# Study Guide: Fitting a Minibinder to a Maleylpyruvate Isomerase Domain

One arginine stands out in this site: a positive charge on a loop, beside a surface that is mostly greasy. It belongs to the target, a mycothiol-dependent maleylpyruvate isomerase metal-binding domain-containing protein from Micromonosporaceae. The binder is a 66-residue minibinder with three helices.

Target sequence: MEVLPAIADERRRIADLVDSLTPAQLETPSLCGDWTIRQVAGHLLAAISKPVTPVLPLLARSGFNIHKANARLAALVADQPPSSLAQGLRDHADSSFRPPIVGYPGQLTDLQVHGQDMRRPLGLPHGLVHDRVRVSLDFLVGGRAVGFAPRRRLAKLRFEASDLDWSWGEGPLVTGPGEALMLAMTGREVALSELDGPGVPILRNRLTSSS

Starting binder sequence: MSKELTPKEKFLMEVAFIHIVNSGNTDDDPNIIIFDMIELKKADNPDDKEVIEKLDALRKLVEKAQ

Modelled complex:
């Protein structure tokens, strides 16, 4: 599977989603922390466009708290009409920018997980392409998923997807749809209800306890 | 974000951006995220003294901000 065309497609799907939402829907809380759906879209655009504010001063003003810096940047970029957010995502859909450390697999994971952060709270269809989910699962367990899935969250667990040919790890089993595995690995507790096995209570405790 | 970023610009994008871009407002310790990114970037650039010096300086700034 070619990752760049998949990234472009996911970016266009999110742009179409943003164009389809009412103002009230855009202000709905997402699955991502305290962010609204609009702020999630702002974050995804910020990830591929030039920052509005120089990044190091932004981080310094956030007390070097990367979560605060990320939230400030997402809010700054989201402060524009939804049609402009959508157009920005389309304008950058085919970008060949390769993120350092996480690479294109990290970029694809960012789009898929945050796409579900927007779709699931609104009860929208949220089917993902299995080959793309597999790329993200490989990325999440591969040791370079800093900021996506802490290594301690996944340690000493066995993960098995029920709807694609993928498994990883050793330990108490966590099994279910690959999308639900991906969301749980990235901290989205709502996905745990779709997972089974003796590893699920362990993973739940890790998500509800800091690291 | 364009091609030909300087080492400092690449580092700033890595710290502020890529793991910011996924975790959102997580309970994960933000300092561990930054330190892990620094160590991975150093491991990816073991012979680039300028990048390593800038990464070590950033670690110190983050530690002092605590």
């Amino acid at each position: 599977m070619e990752v760049l065309p998949a990234i472009a497609d996911e970016r266009r799907r999110i742009a179409d989603l943003v164009d389809s939402l009412t103002p009230a829907q855009l202000e709905t809380p997402s699955l991502c922390g305290d962010w609204t759906i609009r702020q999630v879209a702002g974050h995804l655009l910020a990830a591929i466009s030039k920052p509005v504010t120089p990044v190091l001063p932004l981080l310094a003003r956030s007390g070097f708290n990367i979560h605060k810096a990320n939230a400030r940047l997402a809010a700054l970029v989201a402060d524009q009409p939804p049609s402009s957010l959508a157009q920005g995502l389309r304008d950058h859909a085919d970008s060949s920018f390769r993120p350092p450390i996480v690479g294109y697999p990290g970029q694809l994971t960012d789009l898929q997980v945050h796409g579900q952060d927007m779709r699931r709270p609104l009860g929208l269809p949220h089917g993902l392409v299995h080959d793309r989910v597999r790329v993200s699962l490989d990325f999440l367990v591969g040791g370079r998923a800093v900021g996506f899935a802490p290594r301690r969250r996944l340690a000493k667990l066995r993960f098995e997807a029920s709807d694609l040919d993928w498994s990883w790890g050793e330990g108490p089993l966590v099994t279910g749809p690959g999308e639900a595995l991906m969301l749980a690995m990235t901290g989205r507790e709502v996905a745990l209800s779709e997972l089974d096995g003796p590893g699920v209570p362990i993973l739940r405790n890790r998500l509800t306890s800091s690291s | 974000m364009s091609k030909e970023l300087t080492p400092k610009e690449k580092f700033l994008m890595e710290v502020a951006f890529i793991h910011i871009v996924n975790s959102g407002n997580t309970d994960d310790d933000p300092n561990i995220i930054i330190f892990d990114m620094i160590e991975l970037k150093k491991a990816d650039n073991p012979d680039d003294k300028e990048v390593i010096e800038k990464l070590d300086a950033l670690r110190k700034l983050v530690e002092k901000a605590q």

The arginine is target R144, and binder D44, on helix 2, forms a salt bridge with it. Around it, binder helices 1 and 2 lie against target residues such as L56, I66, I101 and V146, while helix 3 leans on target F64. Every structure and every outcome below is computed, not measured, so whether any of these designs really binds is unknown.

Each step makes its substitutions in the parent, the best design so far. Try to guess each answer before reading it.

## E14->Q / D27->G / D36->G

Q: In the starting design, E14 on helix 1 rests against target P100, D27 in the loop only grazes S210, and D36 on helix 2 touches V146. What happens when all three change together?

A: The variant is predicted to bind far worse, so the parent stays. The model finds no clear placement for the new side chains. Glycine has no side chain to reach V146 and tends to loosen a helix, which may contribute, but the three substitutions can't be separated.

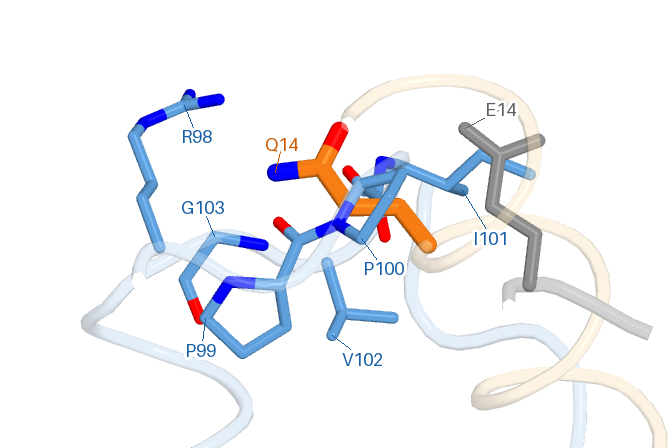
Close-up of E14->Q on the parent's pose, near target P99, P100 and I101, with the old side chain gray, the new one orange and the target blue. Throughout, dashed lines are the polar contacts of just the one model drawn; only those that persist from model to model count as bonds in the text.

## P30->G / V62->T

Q: P30 opens helix 2 against target N65 and H67, and V62 on helix 3 meets F64. How does the pair of substitutions fare?

A: Computed binding goes down, and the parent is kept. Neither new residue has a reliable position. Glycine offers N65 and H67 no side chain, a likely loss, though threonine's share is unknown.

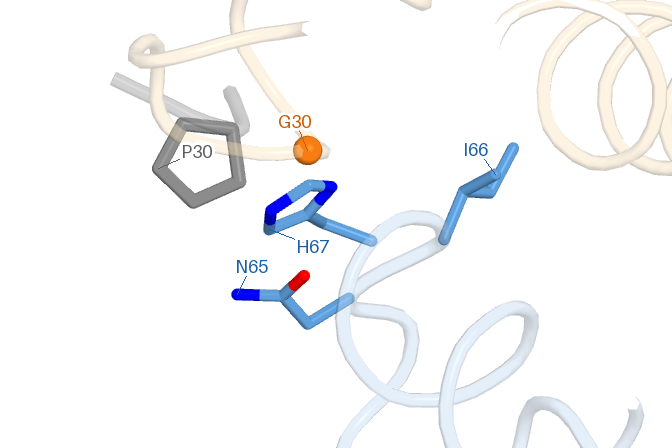
Close-up of P30->G with target N65, I66 and H67.

## E14->Q / D44->L

Q: E14 touches target P100, and D44 holds the salt bridge with R144. What if one becomes glutamine and the other leucine?

A: This variant is predicted to bind far worse, and the parent stands. No trustworthy pose emerges. Leucine has no charge to pair with R144, which probably hurts, but E14->Q changes at the same time.

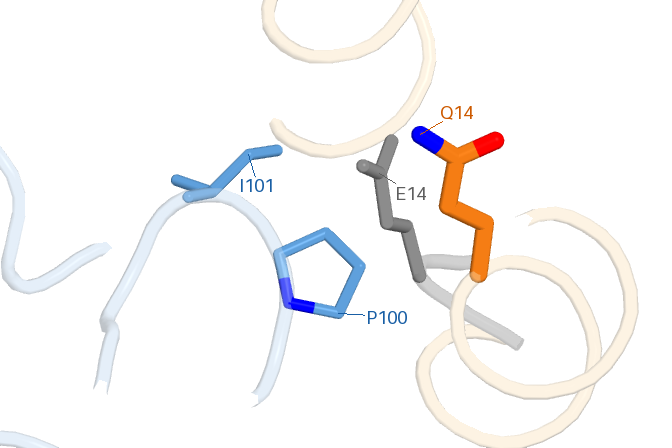
Close-up of E14->Q on the parent's pose, with target P100 and I101.

## F17->W / L40->Q / L58->F

Q: F17 on helix 1 sits against target A47, L40 on helix 2 lies between I101 and V146, and L58 on helix 3 only brushes F64. What does changing all three do?

A: Computed binding goes down, so nothing is carried forward. The interface can't be placed with confidence. Polar glutamine is a poor match for greasy I101 and V146, a plausible cause that this mixed step can't isolate.

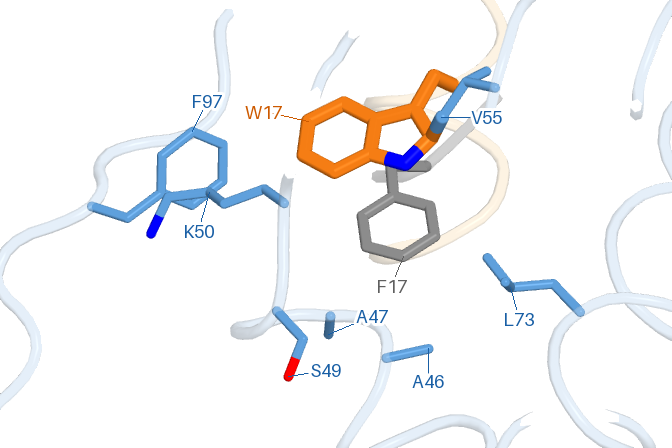
Close-up of F17->W with target A46, A47, V55 and L73 among the residues drawn.

## M13->E

Q: M13 on helix 1 lies against target V55. What does a negative charge do there?

A: Predicted binding stays about level, and the parent is unchanged. The pose shifts: E13 only skims target F97, and contacts from I18 to V102, from N22 to F148 and from the V21 backbone to H43 disappear. The contacts don't explain why these losses cost so little.

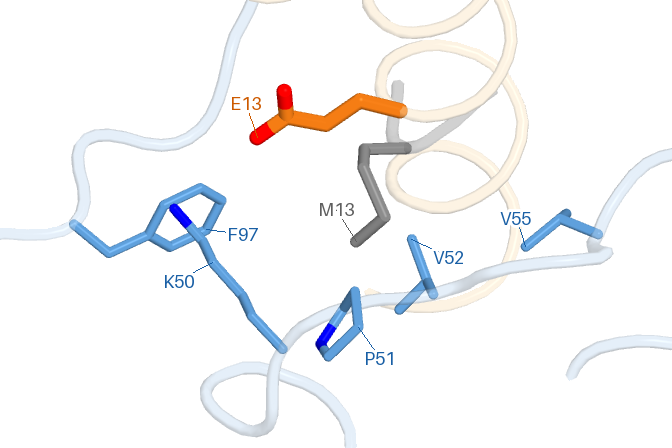
Close-up of M13->E with target P51, V55 and F97 among the residues drawn.

## L12->I

Q: L12 on helix 1 covers target L56. Does isoleucine serve as well?

A: There is no real change in computed binding, and the parent remains. I12 still covers L56, as expected of a greasy side chain of similar size, although I18 loses V102 and V62 loses F64.

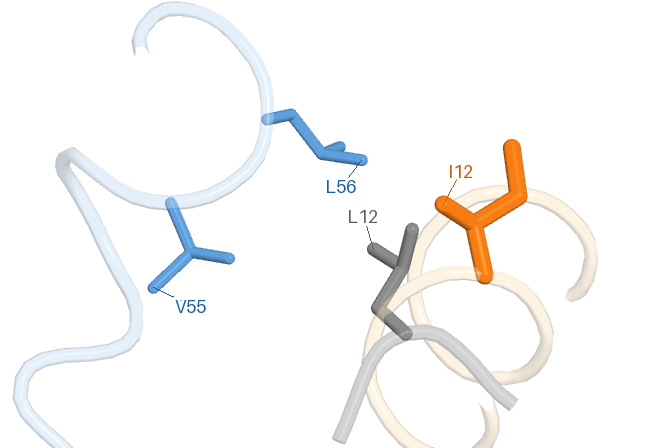
Close-up of L12->I with target V55 and L56.

## E14->R

Q: E14 touches target P100. What if its charge is reversed?

A: The variant is predicted to bind about as well as the parent, which stays in place. R14 makes no lasting contact with the target, while L5 of the binder gains L56. The touch on P100 probably contributes little.

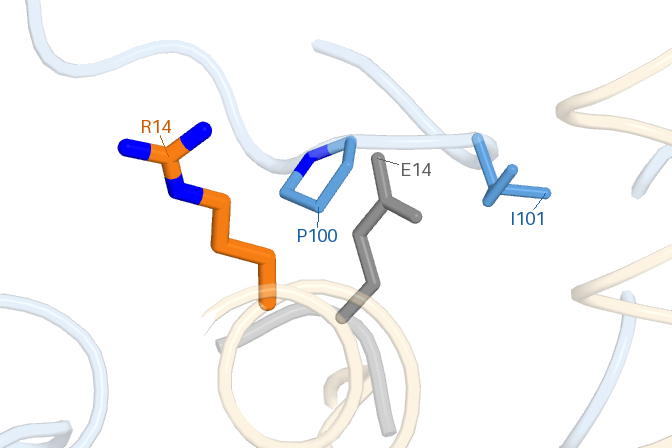
Close-up of E14->R with target P100 and I101.

## M1->I / D28->F / D44->S

Q: M1 has no steady contact. D28, in the loop, hydrogen-bonds to target H67 through its backbone and touches P150, while D44 pairs with R144. What do these substitutions do together?

A: Computed binding goes down sharply, and the parent is retained. The predicted interface is no longer dependable. Serine carries no charge to answer R144, a likely part of the loss, but D28->F may matter just as much.

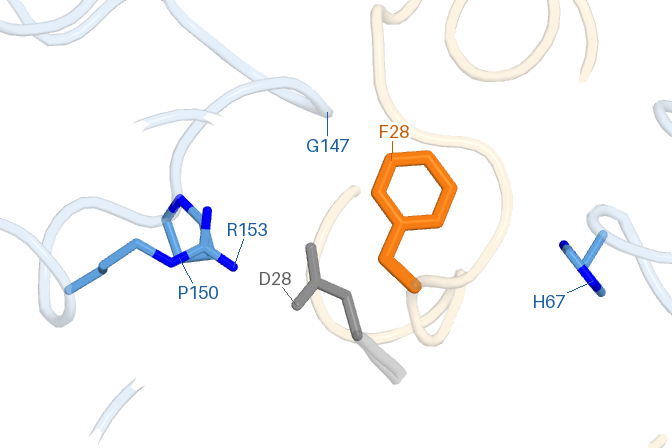
Close-up of D28->F with target H67, G147, P150 and R153.

## K10->V / M37->W / D44->W

Q: K10 has no steady partner, M37 on helix 2 touches target I101 and V146, and D44 pairs with R144. What follows when all three change?

A: It is predicted to bind far worse, leaving the parent as it was. The model can't settle the new side chains. Tryptophan at 44 gives up the negative charge facing R144, which may be costly, though the bulk added at 37 is a rival explanation.

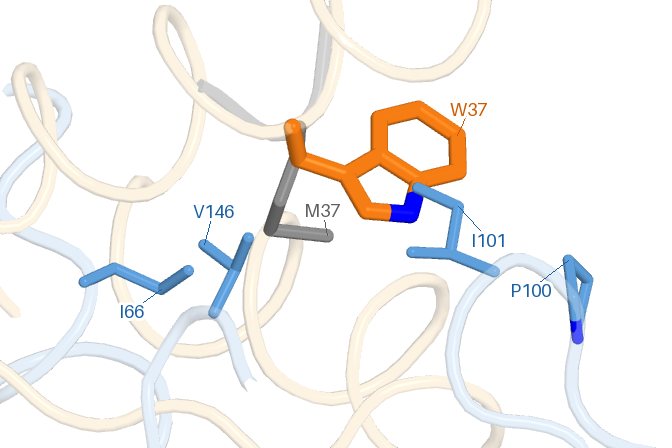
Close-up of M37->W on the parent's pose, with target I66, P100, I101 and V146.

## E14->Y / V21->T

Q: E14 touches target P100. V21 on helix 1 meets A47 and hydrogen-bonds to H43 through its backbone. Where does this pair lead?

A: Computed binding holds steady, and the parent isn't replaced. The pose moves. Y14 reaches K50, P51, T53, V55 and L73, and its side chain hydrogen-bonds to the K50 backbone, while T21 only skims D110, H114 and G147. Contacts from L12 to L56, from I18 to V102 and from the I20 backbone to N70 are lost, so gains and losses may cancel.

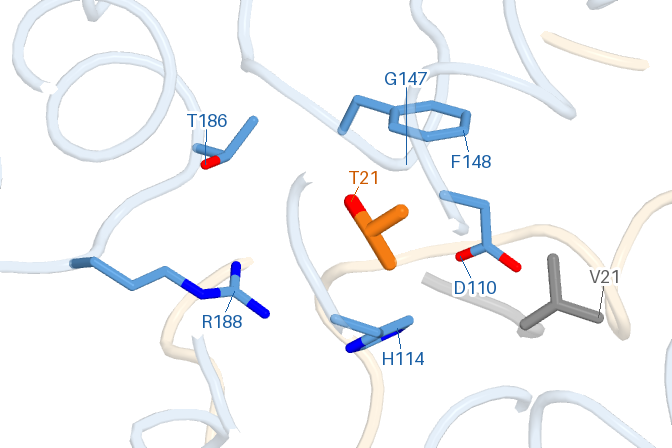
Close-up of V21->T with the old binder on the new pose, near target D110, H114, G147 and F148.

## M13->E / I18->D / G24->V

Q: M13 touches target V55, I18 on helix 1 meets P99, P100 and V102, and G24 in the loop only grazes C32, H67 and N70. What does the trio do?

A: This variant is predicted to bind better and becomes the parent, carrying E13, D18 and V24 forward. E13 now lies along P54, V55 and L56, and its side chain hydrogen-bonds to the backbone of V55 and L56. D18 keeps only P100. V24 reaches D110, H114, F148 and T186, with backbone hydrogen bonds to G147 and R188. Valine gives the loop a greasy side chain that glycine lacks, a probable help, but the credit is shared.

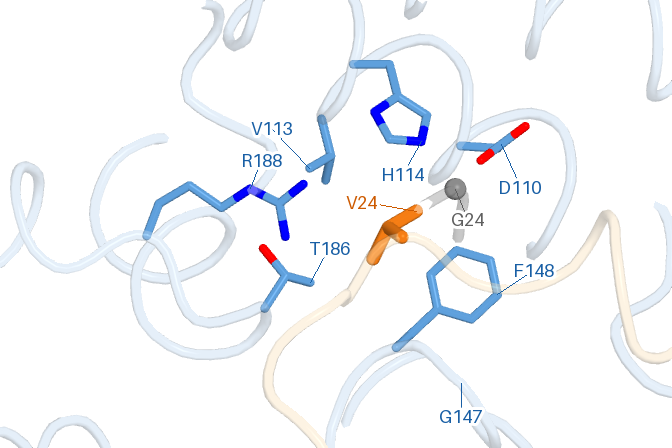
Close-up of G24->V with the old binder on the new pose, near target D110, H114, F148 and T186.

## I34->F

Q: I34 on helix 2 rests on target I66. What does a larger aromatic ring do?

A: Computed binding goes up by a large margin, and F34 joins the parent. The ring covers L59 as well as I66. Its greater greasy surface is the likely reason, and here a single substitution earns the credit.

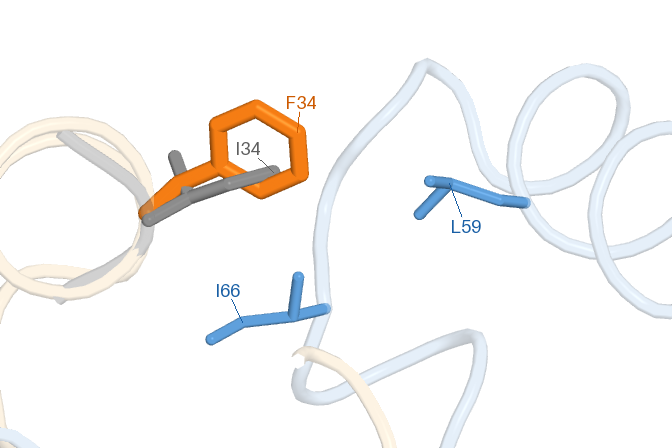
Close-up of I34->F with target L59 and I66.

## E13->L / T26->V

Q: E13 touches target P54, V55 and L56 and hydrogen-bonds to the backbone of the last two. T26, in the loop, grazes C32, G33 and H67. What if both turn greasy?

A: The variant is predicted to bind far worse, so the parent keeps its place. L13 meets only L56, and V26 meets C32 and W35. The S23 backbone gains hydrogen bonds to H43 and H114, yet F17 loses A47 and I20 loses L59. Leucine can't replace the side-chain hydrogen bonds of E13, a reasonable explanation, though V26 isn't excluded.

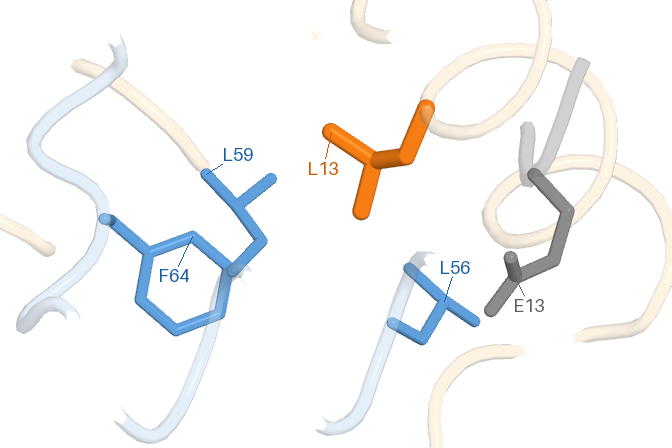
Close-up of E13->L with the old binder on the new pose, near target L56, L59 and F64.

## A16->L / D28->E / L58->Q

Q: A16 on helix 1 touches target L56. D28 now adds a salt bridge with R153 to its contacts with H67 and P150, and L58 grazes L56. How does this set perform?

A: Computed binding falls steeply, and the parent is untouched. L16 spreads over V55, L56 and L59, but E28 loses the R153 salt bridge, Q58 touches nothing steadily and F34 comes away from I66. The extra length of glutamate may upset the ion pair, but no single substitution can be blamed.

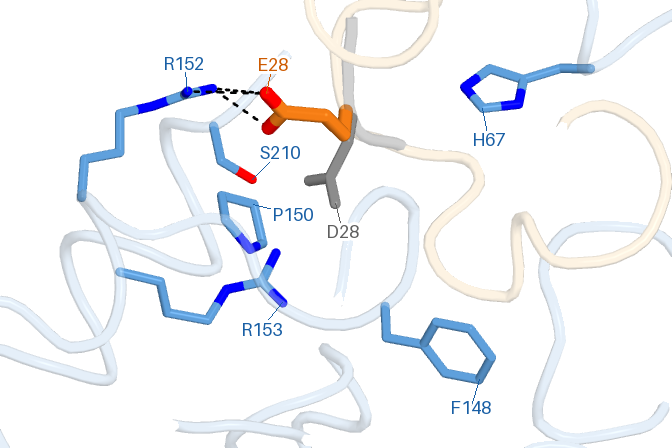
Close-up of D28->E with target H67, P150, R152 and R153 among the residues drawn.

## F17->H / T26->P

Q: F17 sits among target A46, A47, P51 and V55, and T26 grazes C32, G33 and H67. What do histidine and proline do in their places?

A: It is predicted to bind better, and H17 and P26 enter the parent. H17 keeps A47, P51 and V55, and its side chain hydrogen-bonds to the A46 backbone; P26 settles on C32 and H67. Histidine adds polarity that phenylalanine lacks, which may help, but the gain belongs to the pair.

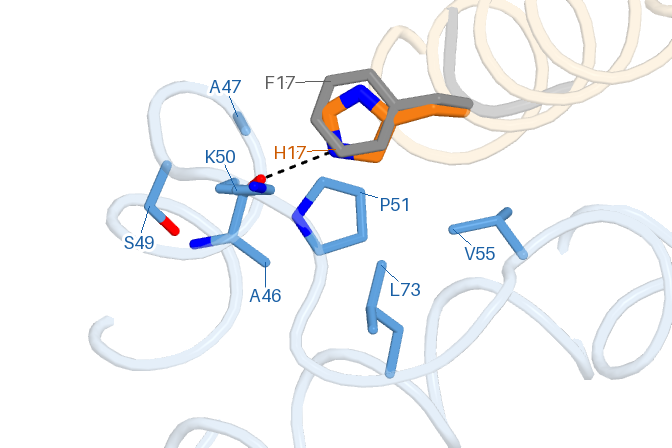
Close-up of F17->H with target A46, A47, P51 and V55 among the residues drawn.

## H19->V / I20->F / L40->Y

Q: H19 on helix 1 grazes target I66. I20 fits among V55, L59, A69 and N70, with a backbone hydrogen bond to N70, and L40 touches I101 and V146. What happens when all three change?

A: Computed binding goes down sharply, and the parent holds. V19 meets I66, and F20 reaches I66 and L73 but loses L59 and N70, including the hydrogen bond. Y40 loses V146, and H17 loses A47 and P51. The larger ring at 20 may fit this spot poorly, though the step doesn't isolate it.

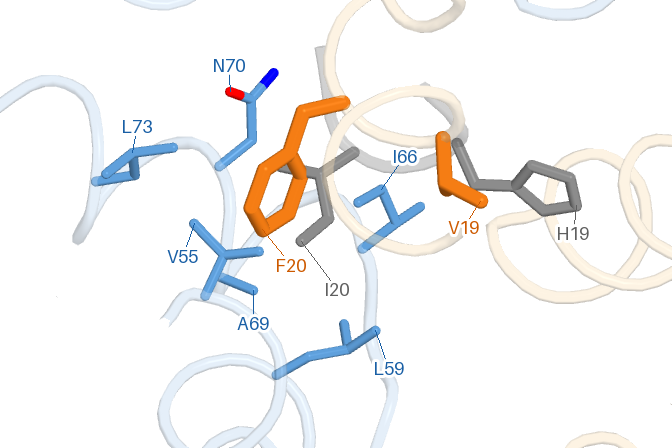
Close-up of I20->F and H19->V with target V55, L59, I66 and N70 among the residues drawn.

## L12->E / K41->F / D44->A

Q: L12 covers target L56, K41 on helix 2 touches I101, and D44 pairs with R144. What do these substitutions do?

A: The result is predicted to bind far worse, and the parent remains. The interface has no reliable pose. Alanine can't form the salt bridge with R144, and that loss probably counts, alongside an unfavorable charge at 12.

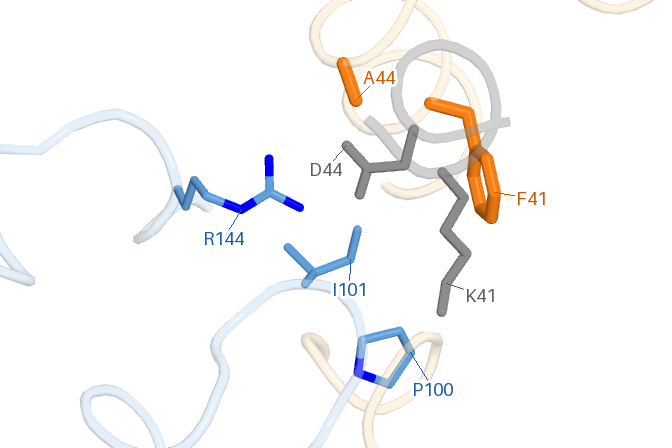
Close-up of K41->F and D44->A on the parent's pose, with target P100, I101 and R144.

## I20->V / V21->Y / N22->L

Q: I20 holds target V55, L59, A69 and N70, V21 touches A47, and N22 in the loop meets V102. What does this neighboring trio do?

A: Computed binding drops by a large margin, so the parent is not replaced. V20 loses L59 but keeps its backbone hydrogen bond to N70. Y21 adds A46 and L73, and L22 still meets V102. H17, however, loses its hydrogen bond to A46 and its contact with A47. Tyrosine's bulk may crowd H17, but that is only an inference from a mixed step.

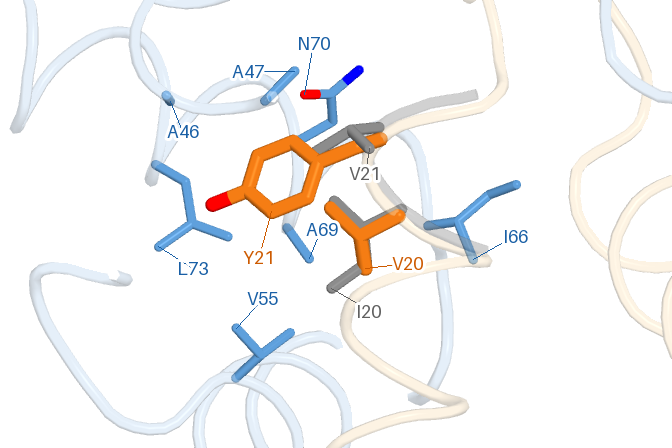
Close-up of I20->V and V21->Y with target A46, A47, L59's neighbor I66, and N70 among the residues drawn.

## The Design That Remains

The best design is the parent from F17->H / T26->P. It carries E13, H17, D18, V24, P26 and F34, and is predicted to bind far better than the start.

Final binder sequence: MSKELTPKEKFLEEVAHDHIVNSVNPDDDPNIIFFDMIELKKADNPDDKEVIEKLDALRKLVEKAQ

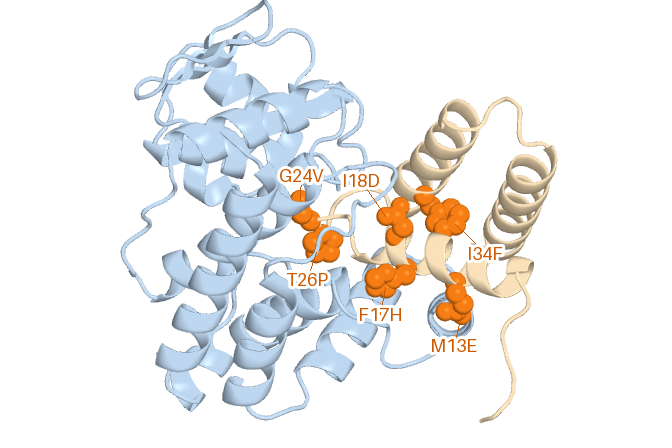
The whole final complex, with the target pale blue, the binder pale orange and the side chains that differ from the start as orange spheres.

## What This Target Wants from a Binder

The predictions favor a greasy core with polar groups at chosen points. The clearest lesson is at binder position 34, where a large aromatic side chain suits target L59 and I66. Position 12 accepts leucine or isoleucine over L56; glutamate appears there only in a failing combination. At position 20, isoleucine is the safest choice, since both a larger and a smaller replacement sit in steps that lose ground.

Among polar positions, 44 favors aspartate facing R144: every replacement tried comes with a large predicted loss, though always in company. Aspartate at 28 also looks worth keeping, with the same caution. Glutamate at 13 is neutral alone in the starting design, but belongs to a successful trio and can hydrogen-bond to the target's backbone. Histidine at 17, valine at 24 and proline at 26 are favored as parts of winning combinations, not as proven single gains.

Position 14 looks forgiving, since arginine there changes little. What the predictions advise against is removing the charge at 44, trimming P30 to glycine, or crowding the tight stretch around 20 and 21, with the reminder that these warnings come from combined substitutions.